# Side-chain changes in a nanobody designed against a Chloroflexota thioredoxin-like protein

The target was a thioredoxin-like fold domain-containing protein from Chloroflexota, possibly represented by a single domain.

Target sequence: MIDLKILGYQSAQRYAVRQTVVAAERVFKNEHPDLKIVITELKDWVKIEQYTPVLSAPSLVVNEKLVCVGRFPSRDEVLGWLRSAVID

Starting nanobody (VHH), numbered sequentially along the chain: QVKLEESGGGSVQTGGSLRLTCAASGRDVGRLAFGWFRQAPGKEREFVSGISNRGGTTGYADSVKGRFTISRDNAKNTVDLQMNSLKPEDTAIYYCAAIIRRPSPEEGIGLVYWGQGTQVTVSS

Co-folded model of the target and the binder:
């Protein structure tokens, strides 16, 4: 199981990142059809600041590792982080 | 209301250093979390660095990690951005940003306050 958290204090940030994550998930699932991905959005500052300052949103956490800070990731980047989570 | 005033911008050569300071004044300034953003000509404003309201957590964009350091002085309500190993790509208007963290998560995140910006120019 891979746990992916989208950190963003604005809904537009979380939505944009989520669309990219879903696109990467589709490619990843062809490679690993048995792996479950749980996608969670964190929107309040208490939860976000457990990982990174609130003004560093949007950010992305994969299996408790902060992989993207303060920008929108590309689909290929997210796919790479998902693949790394399988190997690690 | 919160007011933010940036200082320390200017021109430097590639490899040089600058230190930006953002001074906050107004109500509830002790509850501010801060960030630095920048905007180059023809580009969208981008995140540079952030610091939590007590300074326990910092964040950096990948493009500046290892070269820039954010810090804060809670007694003075200032936040600094030390910029080392500057490159022409760092040329931009740098904006201080701040947000008041509400006591309850249900109250949401307050308004983002912005400074006027300070120019940083890095020549080759």
């Amino acid at each position: 199981m891979i746990d992916l958290k989208i950190l963003g204090y604005q809904s537009a940030q979380r939505y944009a990142v989520r669309q990219t994550v879903v696109a990467a998930e589709r490619v990843f699932k062809n490679e690993h059809p048995d792996l479950k991905i749980v996608i969670t959005e964190l929107k309040d500052w208490v939860k976000i600041e457990q990982y990174t300052p609130v003004l560093s949103a949007p950010s992305l956490v994969v299996n408790e590792k902060l992989v993207c800070v303060g920008r929108f990731p590309s689909r290929d980047e997210v796919l790479g982080w998902l693949r790394s989570a399988v190997i690690d | 209301q919160v007011k933010l005033e940036e200082s320390g911008g200017g021109s430097v050569q590639t490899g040089g250093s600058l230190r930006l300071t953002c001074a906050a004044s107004g109500r509830d300034v002790g509850r501010l979390a801060f960030g630095w953003f920048r905007q180059a000509p023809g580009k969208e404003r981008e995140f540079v660095s952030g610091i939590s309201n007590r300074g326990g957590t910092t964040g950096y964009a990948d493009s500046v990690k290892g070269r820039f350091t954010i810090s804060r002085d809670n007694a003075k309500n200032t936040v600094d951005l030390q910029m080392n190993s500057l490159k022409p790509e760092d040329t931009a208007i740098y904006y201080c940003a701040a947000i008041i963290r509400r006591p309850s998560p249900e109250e949401g995140i307050g308004l983002v306050y912005w400074g006027q910006g300070t120019q940083v120019t890095v020549s080759s």

All structures and binding outcomes described here were computed by prediction, and none was measured.

## 1. Serine 52 to arginine

Changing serine 52 to arginine in the binder produced far looser predicted binding than the starting sequence, which remained the working design. Ser52, in CDR2, had lightly touched target Glu49 and Pro53, whereas the mutant could not be placed reliably on the target. Arginine might have paired with Glu49, but the result suggested too little room for so long a side chain.

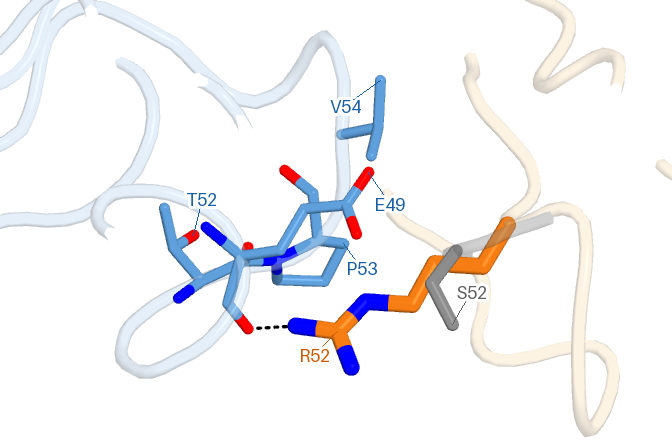
Serine 52 to arginine near target Glu49, Thr52, Pro53 and Val54, with the old side chain in gray, the new one in orange and target residues in blue. Each close-up shows one of several predicted models, with close polar atoms joined by dashes; only those that persist from model to model count as bonds in the text.

## 2. Glycine 50 to asparagine and isoleucine 51 to aspartate

For the binder carrying glycine 50 to asparagine and isoleucine 51 to aspartate, predicted association was strongly disfavored relative to the working design. Both CDR2 residues had grazed target Pro53, and Gly50 had also grazed Ser56. No dependable pose emerged for the mutant. Asparagine may have crowded the target loop, or aspartate may have disturbed a normally hydrophobic position in the nanobody fold. Neither change was kept.

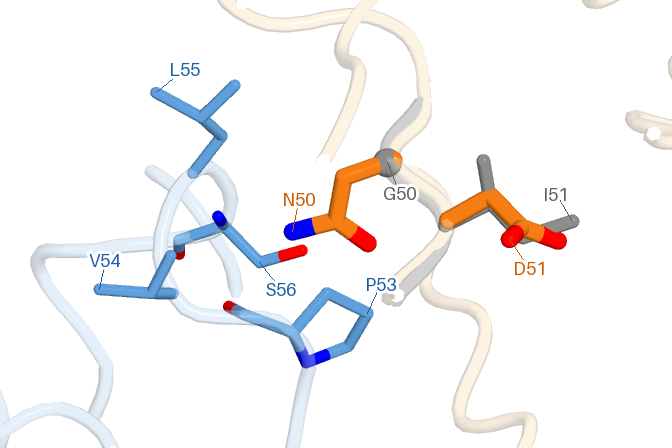
Glycine 50 to asparagine and isoleucine 51 to aspartate, overlaid on the earlier pose beside target Pro53, Val54, Leu55 and Ser56.

## 3. Serine 52 to aspartate and alanine 98 to leucine

With serine 52 changed to aspartate and alanine 98 to leucine, predicted binding deteriorated sharply, and both changes were dropped. Ser52 had skimmed target Glu49 and Pro53, and Ala98, in CDR3, had skimmed Leu55; the mutant's position was uncertain. Aspartate could have repelled Glu49, and leucine could have overfilled its site. Position 52 had now fared badly with either charge, although the accompanying change prevented blaming aspartate alone.

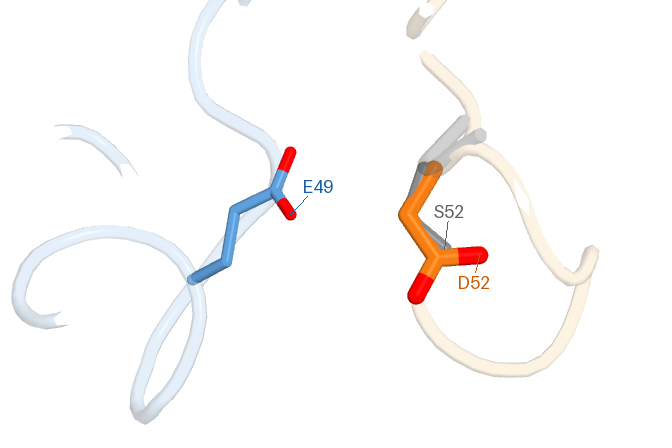
Serine 52 to aspartate, overlaid on the earlier pose near target Glu49.

## 4. Isoleucine 99 to leucine and proline 105 to lysine

Changing isoleucine 99 to leucine and proline 105 to lysine, both in CDR3, produced tighter predicted binding, and this mutant became the working design. Ile99 had rested against target Leu55, whereas Leu99 also reached Tyr9, Trp45 and Val54. Leucine branches farther from the backbone than isoleucine, which may have suited this hydrophobic patch. Lys105 made no lasting contact, giving up the proline's packing against target Asp44 and Val46.

Elsewhere, binder Ala33 gained contact with target Trp45, while binder Asp62 lost its salt bridge to Arg71 and binder Ile109 left Tyr9. The broader packing at position 99 offered a plausible explanation for the gain, but neither change was examined alone.

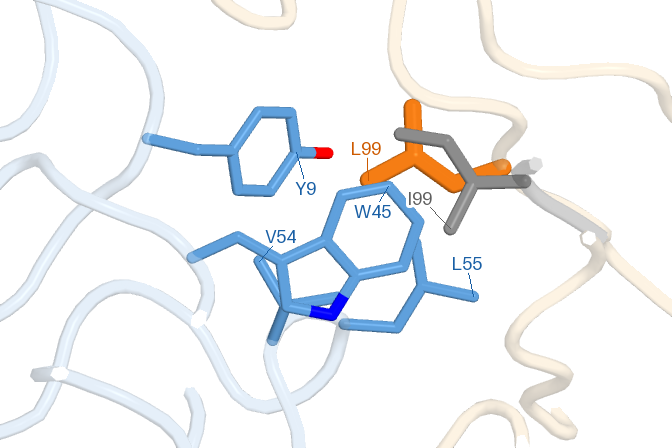
Isoleucine 99 to leucine among target Tyr9, Trp45, Val54 and Leu55.

## 5. Serine 52 to arginine and isoleucine 100 to glutamate

For the binder carrying serine 52 to arginine and isoleucine 100 to glutamate, predicted association was far less favorable than for the working design, which was retained. The light contacts of Ser52 with target Glu49 and Pro53, and of CDR3 Ile100 with Trp45, gave way to an unresolved binding arrangement. Arginine alone had been similarly disruptive in mutant 1, so the glutamate's contribution could not be judged.

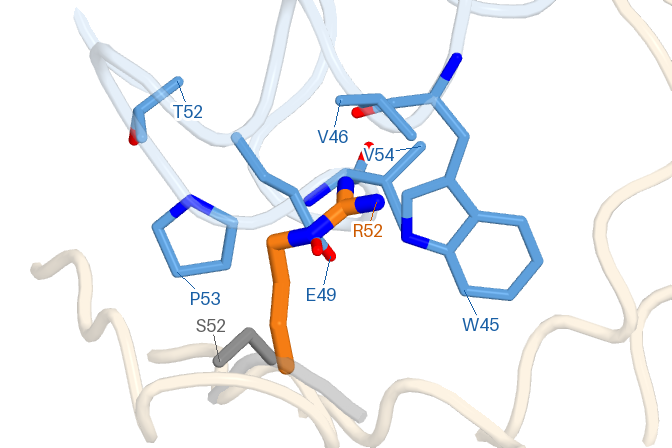
Serine 52 to arginine, overlaid on the earlier pose near target Trp45, Glu49, Pro53 and Val54.

## 6. Threonine 57 to leucine

For the threonine 57 to leucine mutant, binding was predicted to improve, and the change entered the working design. Thr57, in CDR2, had lain against target Thr52 and Pro53 and hydrogen-bonded to the backbone of Glu49. Leucine kept the packing and extended it to Glu49 but could not form the hydrogen bond. A larger nonpolar surface apparently outweighed that polar contact where the target's helix met its loop.

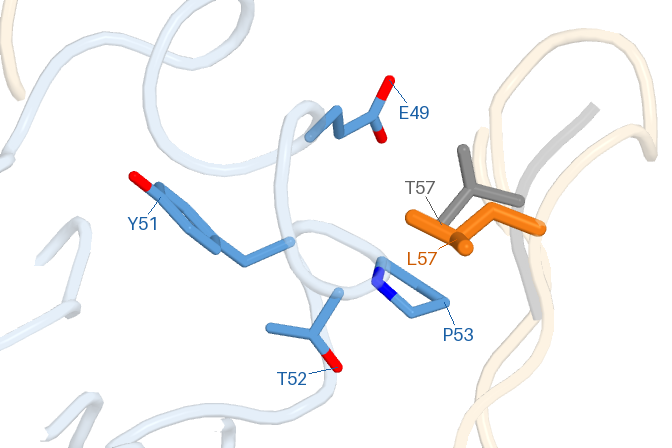
Threonine 57 to leucine beside target Glu49, Tyr51, Thr52 and Pro53.

## 7. Asparagine 53 to serine and isoleucine 109 to glutamate

Changing asparagine 53 to serine and isoleucine 109 to glutamate gave predicted binding roughly equivalent to that of the working design, and neither change was adopted. In CDR2, Ser53 brushed target Glu49 just as asparagine had. In CDR3, Glu109 made marginal contact with target Gln10, where isoleucine had lacked a stable partner. Such peripheral contacts were consistent with the small effect.

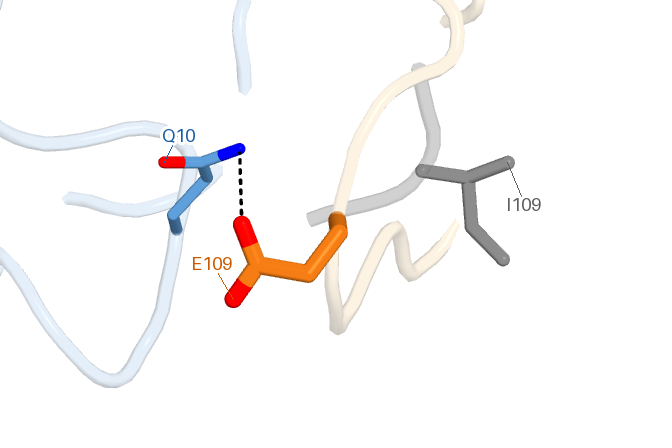
Isoleucine 109 to glutamate near target Gln10, with the earlier binder overlaid on the new pose.

## 8. Lysine 105 to glycine and isoleucine 109 to glutamate

For the binder carrying lysine 105 to glycine and isoleucine 109 to glutamate, predicted association was on par with the working design, which stayed in place. Neither original residue had engaged the target consistently. Gly105 grazed target Asp44, while Glu109 lay against Gln10 and hydrogen-bonded to Ser11. The carboxylate suited these polar neighbors, but the cost of shedding water, or added flexibility from glycine, may have offset any benefit.

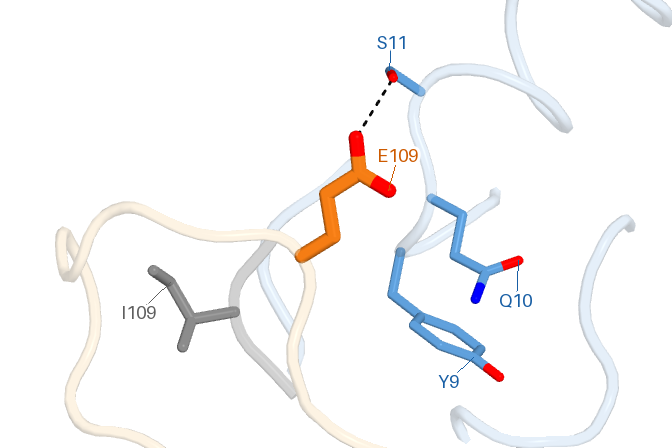
Isoleucine 109 to glutamate beside target Tyr9, Gln10 and Ser11.

## 9. Alanine 33 to proline

For the alanine 33 to proline mutant, binding was predicted to deteriorate, and the change was set aside. Ala33, in CDR1, had made glancing contacts with target Glu49, Val54 and Leu55. Proline sat more firmly against Trp45 and Val54, a reasonable match for its nonpolar ring. The contacts therefore did not explain the loss, although the backbone restriction imposed by proline may have fitted poorly in this sequence context.

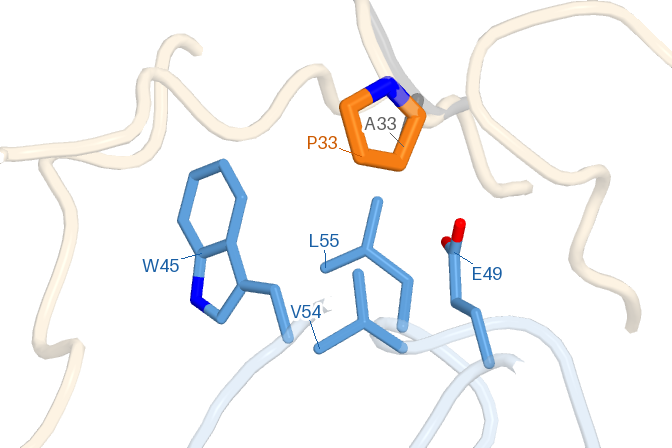
Alanine 33 to proline near target Trp45, Glu49, Val54 and Leu55.

## 10. Glutamate 106 to leucine

Changing glutamate 106 to leucine in CDR3 produced looser predicted binding than the working design and was not carried forward. Neither side chain touched the target persistently, so direct contacts offered no explanation. An indirect effect on the loop, from replacing a charged residue with a hydrophobic one, remained possible.

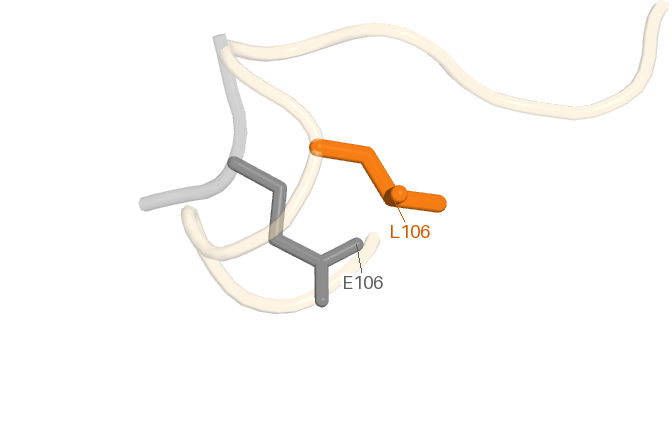
Glutamate 106 to leucine, with no target residue close enough to be drawn.

## 11. Isoleucine 109 to glutamate

For the binder carrying only isoleucine 109 to glutamate, predicted association was comparable to that of the working design, which was left unchanged. Ile109 had no regular target partner, and glutamate merely brushed target Tyr9, without the Ser11 hydrogen bond of mutant 8. Its differing contacts across mutants suggested a mobile position that tolerated a charge.

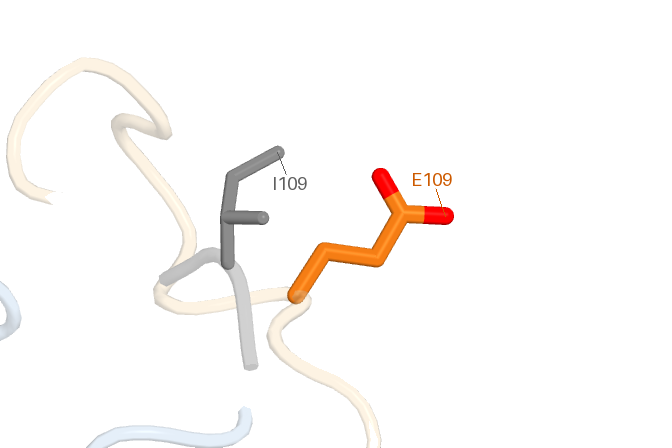
Isoleucine 109 to glutamate, with no target residue near enough to appear.

## 12. Isoleucine 51 to phenylalanine and glycine 110 to threonine

With isoleucine 51 changed to phenylalanine and glycine 110 to threonine, predicted binding worsened greatly, and the pair was discarded. Phe51 only skimmed target Pro53, as isoleucine had, while Thr110 gave CDR3 a new contact with target Tyr9. Binder Ser52 also settled against target Glu49, and binder Asn53 formed a backbone hydrogen bond with it. These additions did not account for the decline. Strain from a bulky ring at position 51, or from losing the flexible glycine, may have outweighed them.

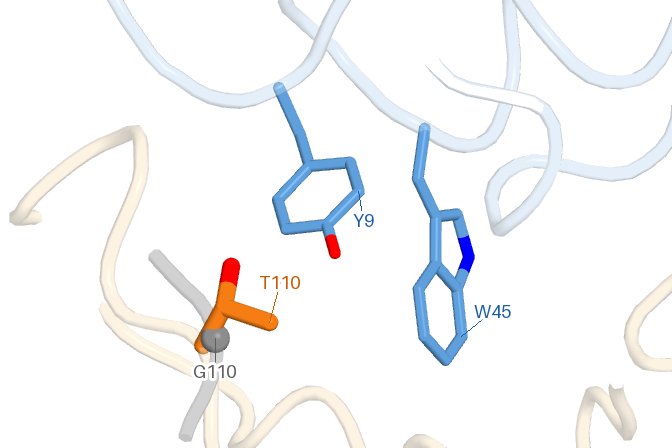
Glycine 110 to threonine near target Tyr9 and Trp45.

## 13. Lysine 105 to glycine and glutamate 107 to valine

Changing lysine 105 to glycine and glutamate 107 to valine produced looser predicted binding, so the working design was retained. Unlike the disengaged lysine, Gly105 formed a main-chain hydrogen bond with the backbone of target Trp45. Glu107 had lain loosely beside target Lys43 and Asp44, whereas valine nestled against Tyr9 and Trp45. The new contacts looked suitable and left the loss unexplained. Glycine had been tolerated in mutant 8, which cast suspicion on valine without isolating it.

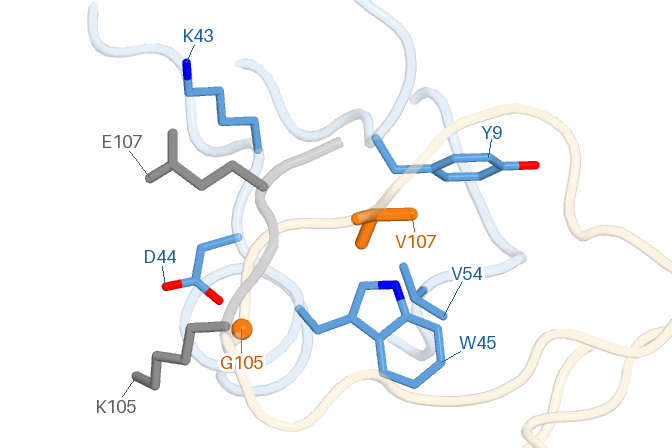
Glutamate 107 to valine and lysine 105 to glycine near target Tyr9, Lys43, Asp44 and Trp45, with the earlier binder overlaid on the new pose.

## 14. Glycine 59 to proline

For the binder carrying glycine 59 to proline, predicted association was heavily disfavored relative to the working design, and the change was rejected. Gly59, in CDR2, had lightly touched target Thr52, Pro53 and Ser56; proline pressed against Pro53 and Val69. Binder framework residue Phe47 gained target Val69 but lost Leu55, and binder Leu99 lost target Trp45. The ring appeared to have shifted the binder at the expense of its central hydrophobic contacts.

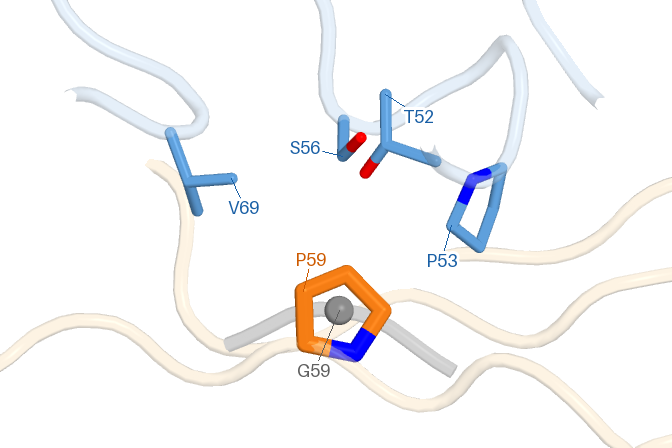
Glycine 59 to proline near target Thr52, Pro53, Ser56 and Val69.

## 15. Leucine 57 to glutamate and leucine 111 to aspartate

With leucine 57 changed to glutamate and leucine 111 to aspartate, binding was predicted to deteriorate severely, and both leucines were kept. Leu57 had covered target Glu49, Thr52 and Pro53, but glutamate retained only Pro53. Position 111, in CDR3, had no sustained target contact in either form. Reduced packing and repulsion from Glu49 would fit the preference for leucine seen in mutant 6, although Asp111 could have contributed indirectly.

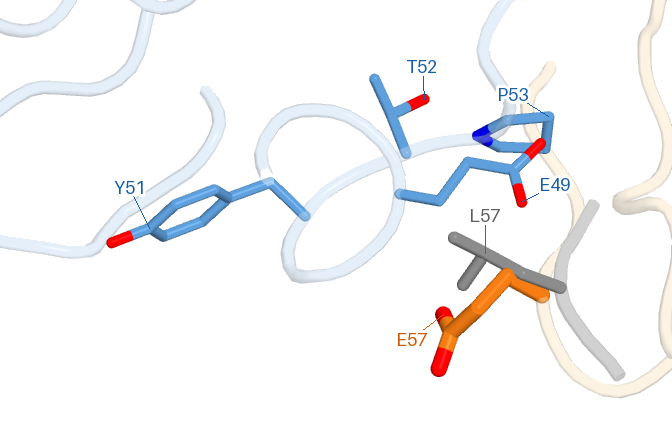
Leucine 57 to glutamate beside target Glu49, Tyr51, Thr52 and Pro53.

## 16. Alanine 33 to proline and isoleucine 109 to glutamate

Changing alanine 33 to proline and isoleucine 109 to glutamate together produced tighter predicted binding, and the mutant became the working design. Pro33 rested on target Val54, replacing alanine's faint contacts with Glu49, Val54 and Leu55. Glu109 hydrogen-bonded to target Ser11, where isoleucine had been unengaged.

Separately, the proline had been unfavorable and the glutamate neutral, so the gain appeared to depend on the combination. The Ser11 bond had also formed in mutant 8 without net benefit, and the contacts did not establish how the changes cooperated.

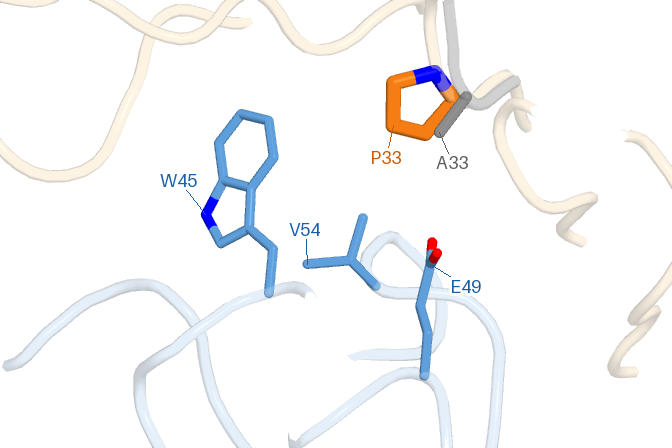
Alanine 33 to proline near target Trp45, Glu49 and Val54.

## Final design and target preferences

Mutant 16 was the best design overall, with a confidently modelled interface and far better predicted binding than the start. It carried alanine 33 to proline, threonine 57 to leucine, isoleucine 99 to leucine, proline 105 to lysine and isoleucine 109 to glutamate.

Final sequence: QVKLEESGGGSVQTGGSLRLTCAASGRDVGRLPFGWFRQAPGKEREFVSGISNRGGLTGYADSVKGRFTISRDNAKNTVDLQMNSLKPEDTAIYYCAALIRRPSKEEGEGLVYWGQGTQVTVSS

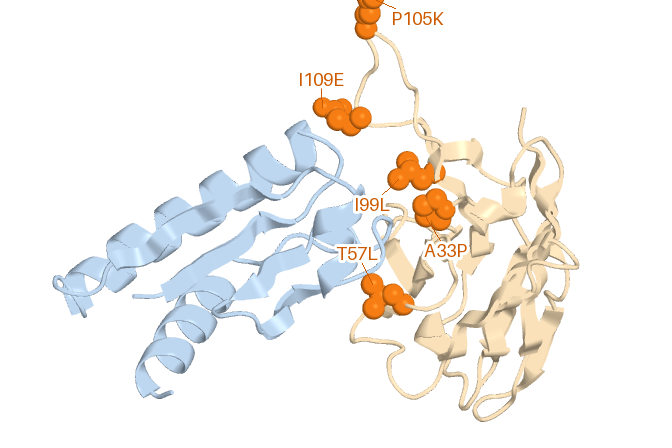
The final complex, with the target in pale blue, the binder in pale orange and side chains differing from the start as orange spheres.

The predictions favored a largely hydrophobic interface over target Trp45 and the loop from Thr52 to Ser56. Binder Leu99 spanned target Tyr9, Trp45, Val54 and Leu55, with binder Arg101 also lying against Trp45. The aromatic framework residues Phe37 and Phe47 covered target Leu55, and Phe47 extended to Ser56 and Gly70. Binder position 57 favored nonpolar leucine against target Glu49, Thr52 and Pro53. Binder Pro33 on target Val54 and Glu109 at target Ser11 were favored as a pair.

The predictions also favored keeping small residues at binder positions 50, 52 and 59, isoleucine at 51 and glutamates at 106 and 107. Arginine at 52, proline at 59 and leucine at 106 were each disfavored alone; the case against other replacements there, and against acidic residues at 57 and 111, rested on paired changes. Extra contacts did not reliably improve predicted binding, and displacing the packing on target Trp45 and Leu55 appeared especially worth avoiding.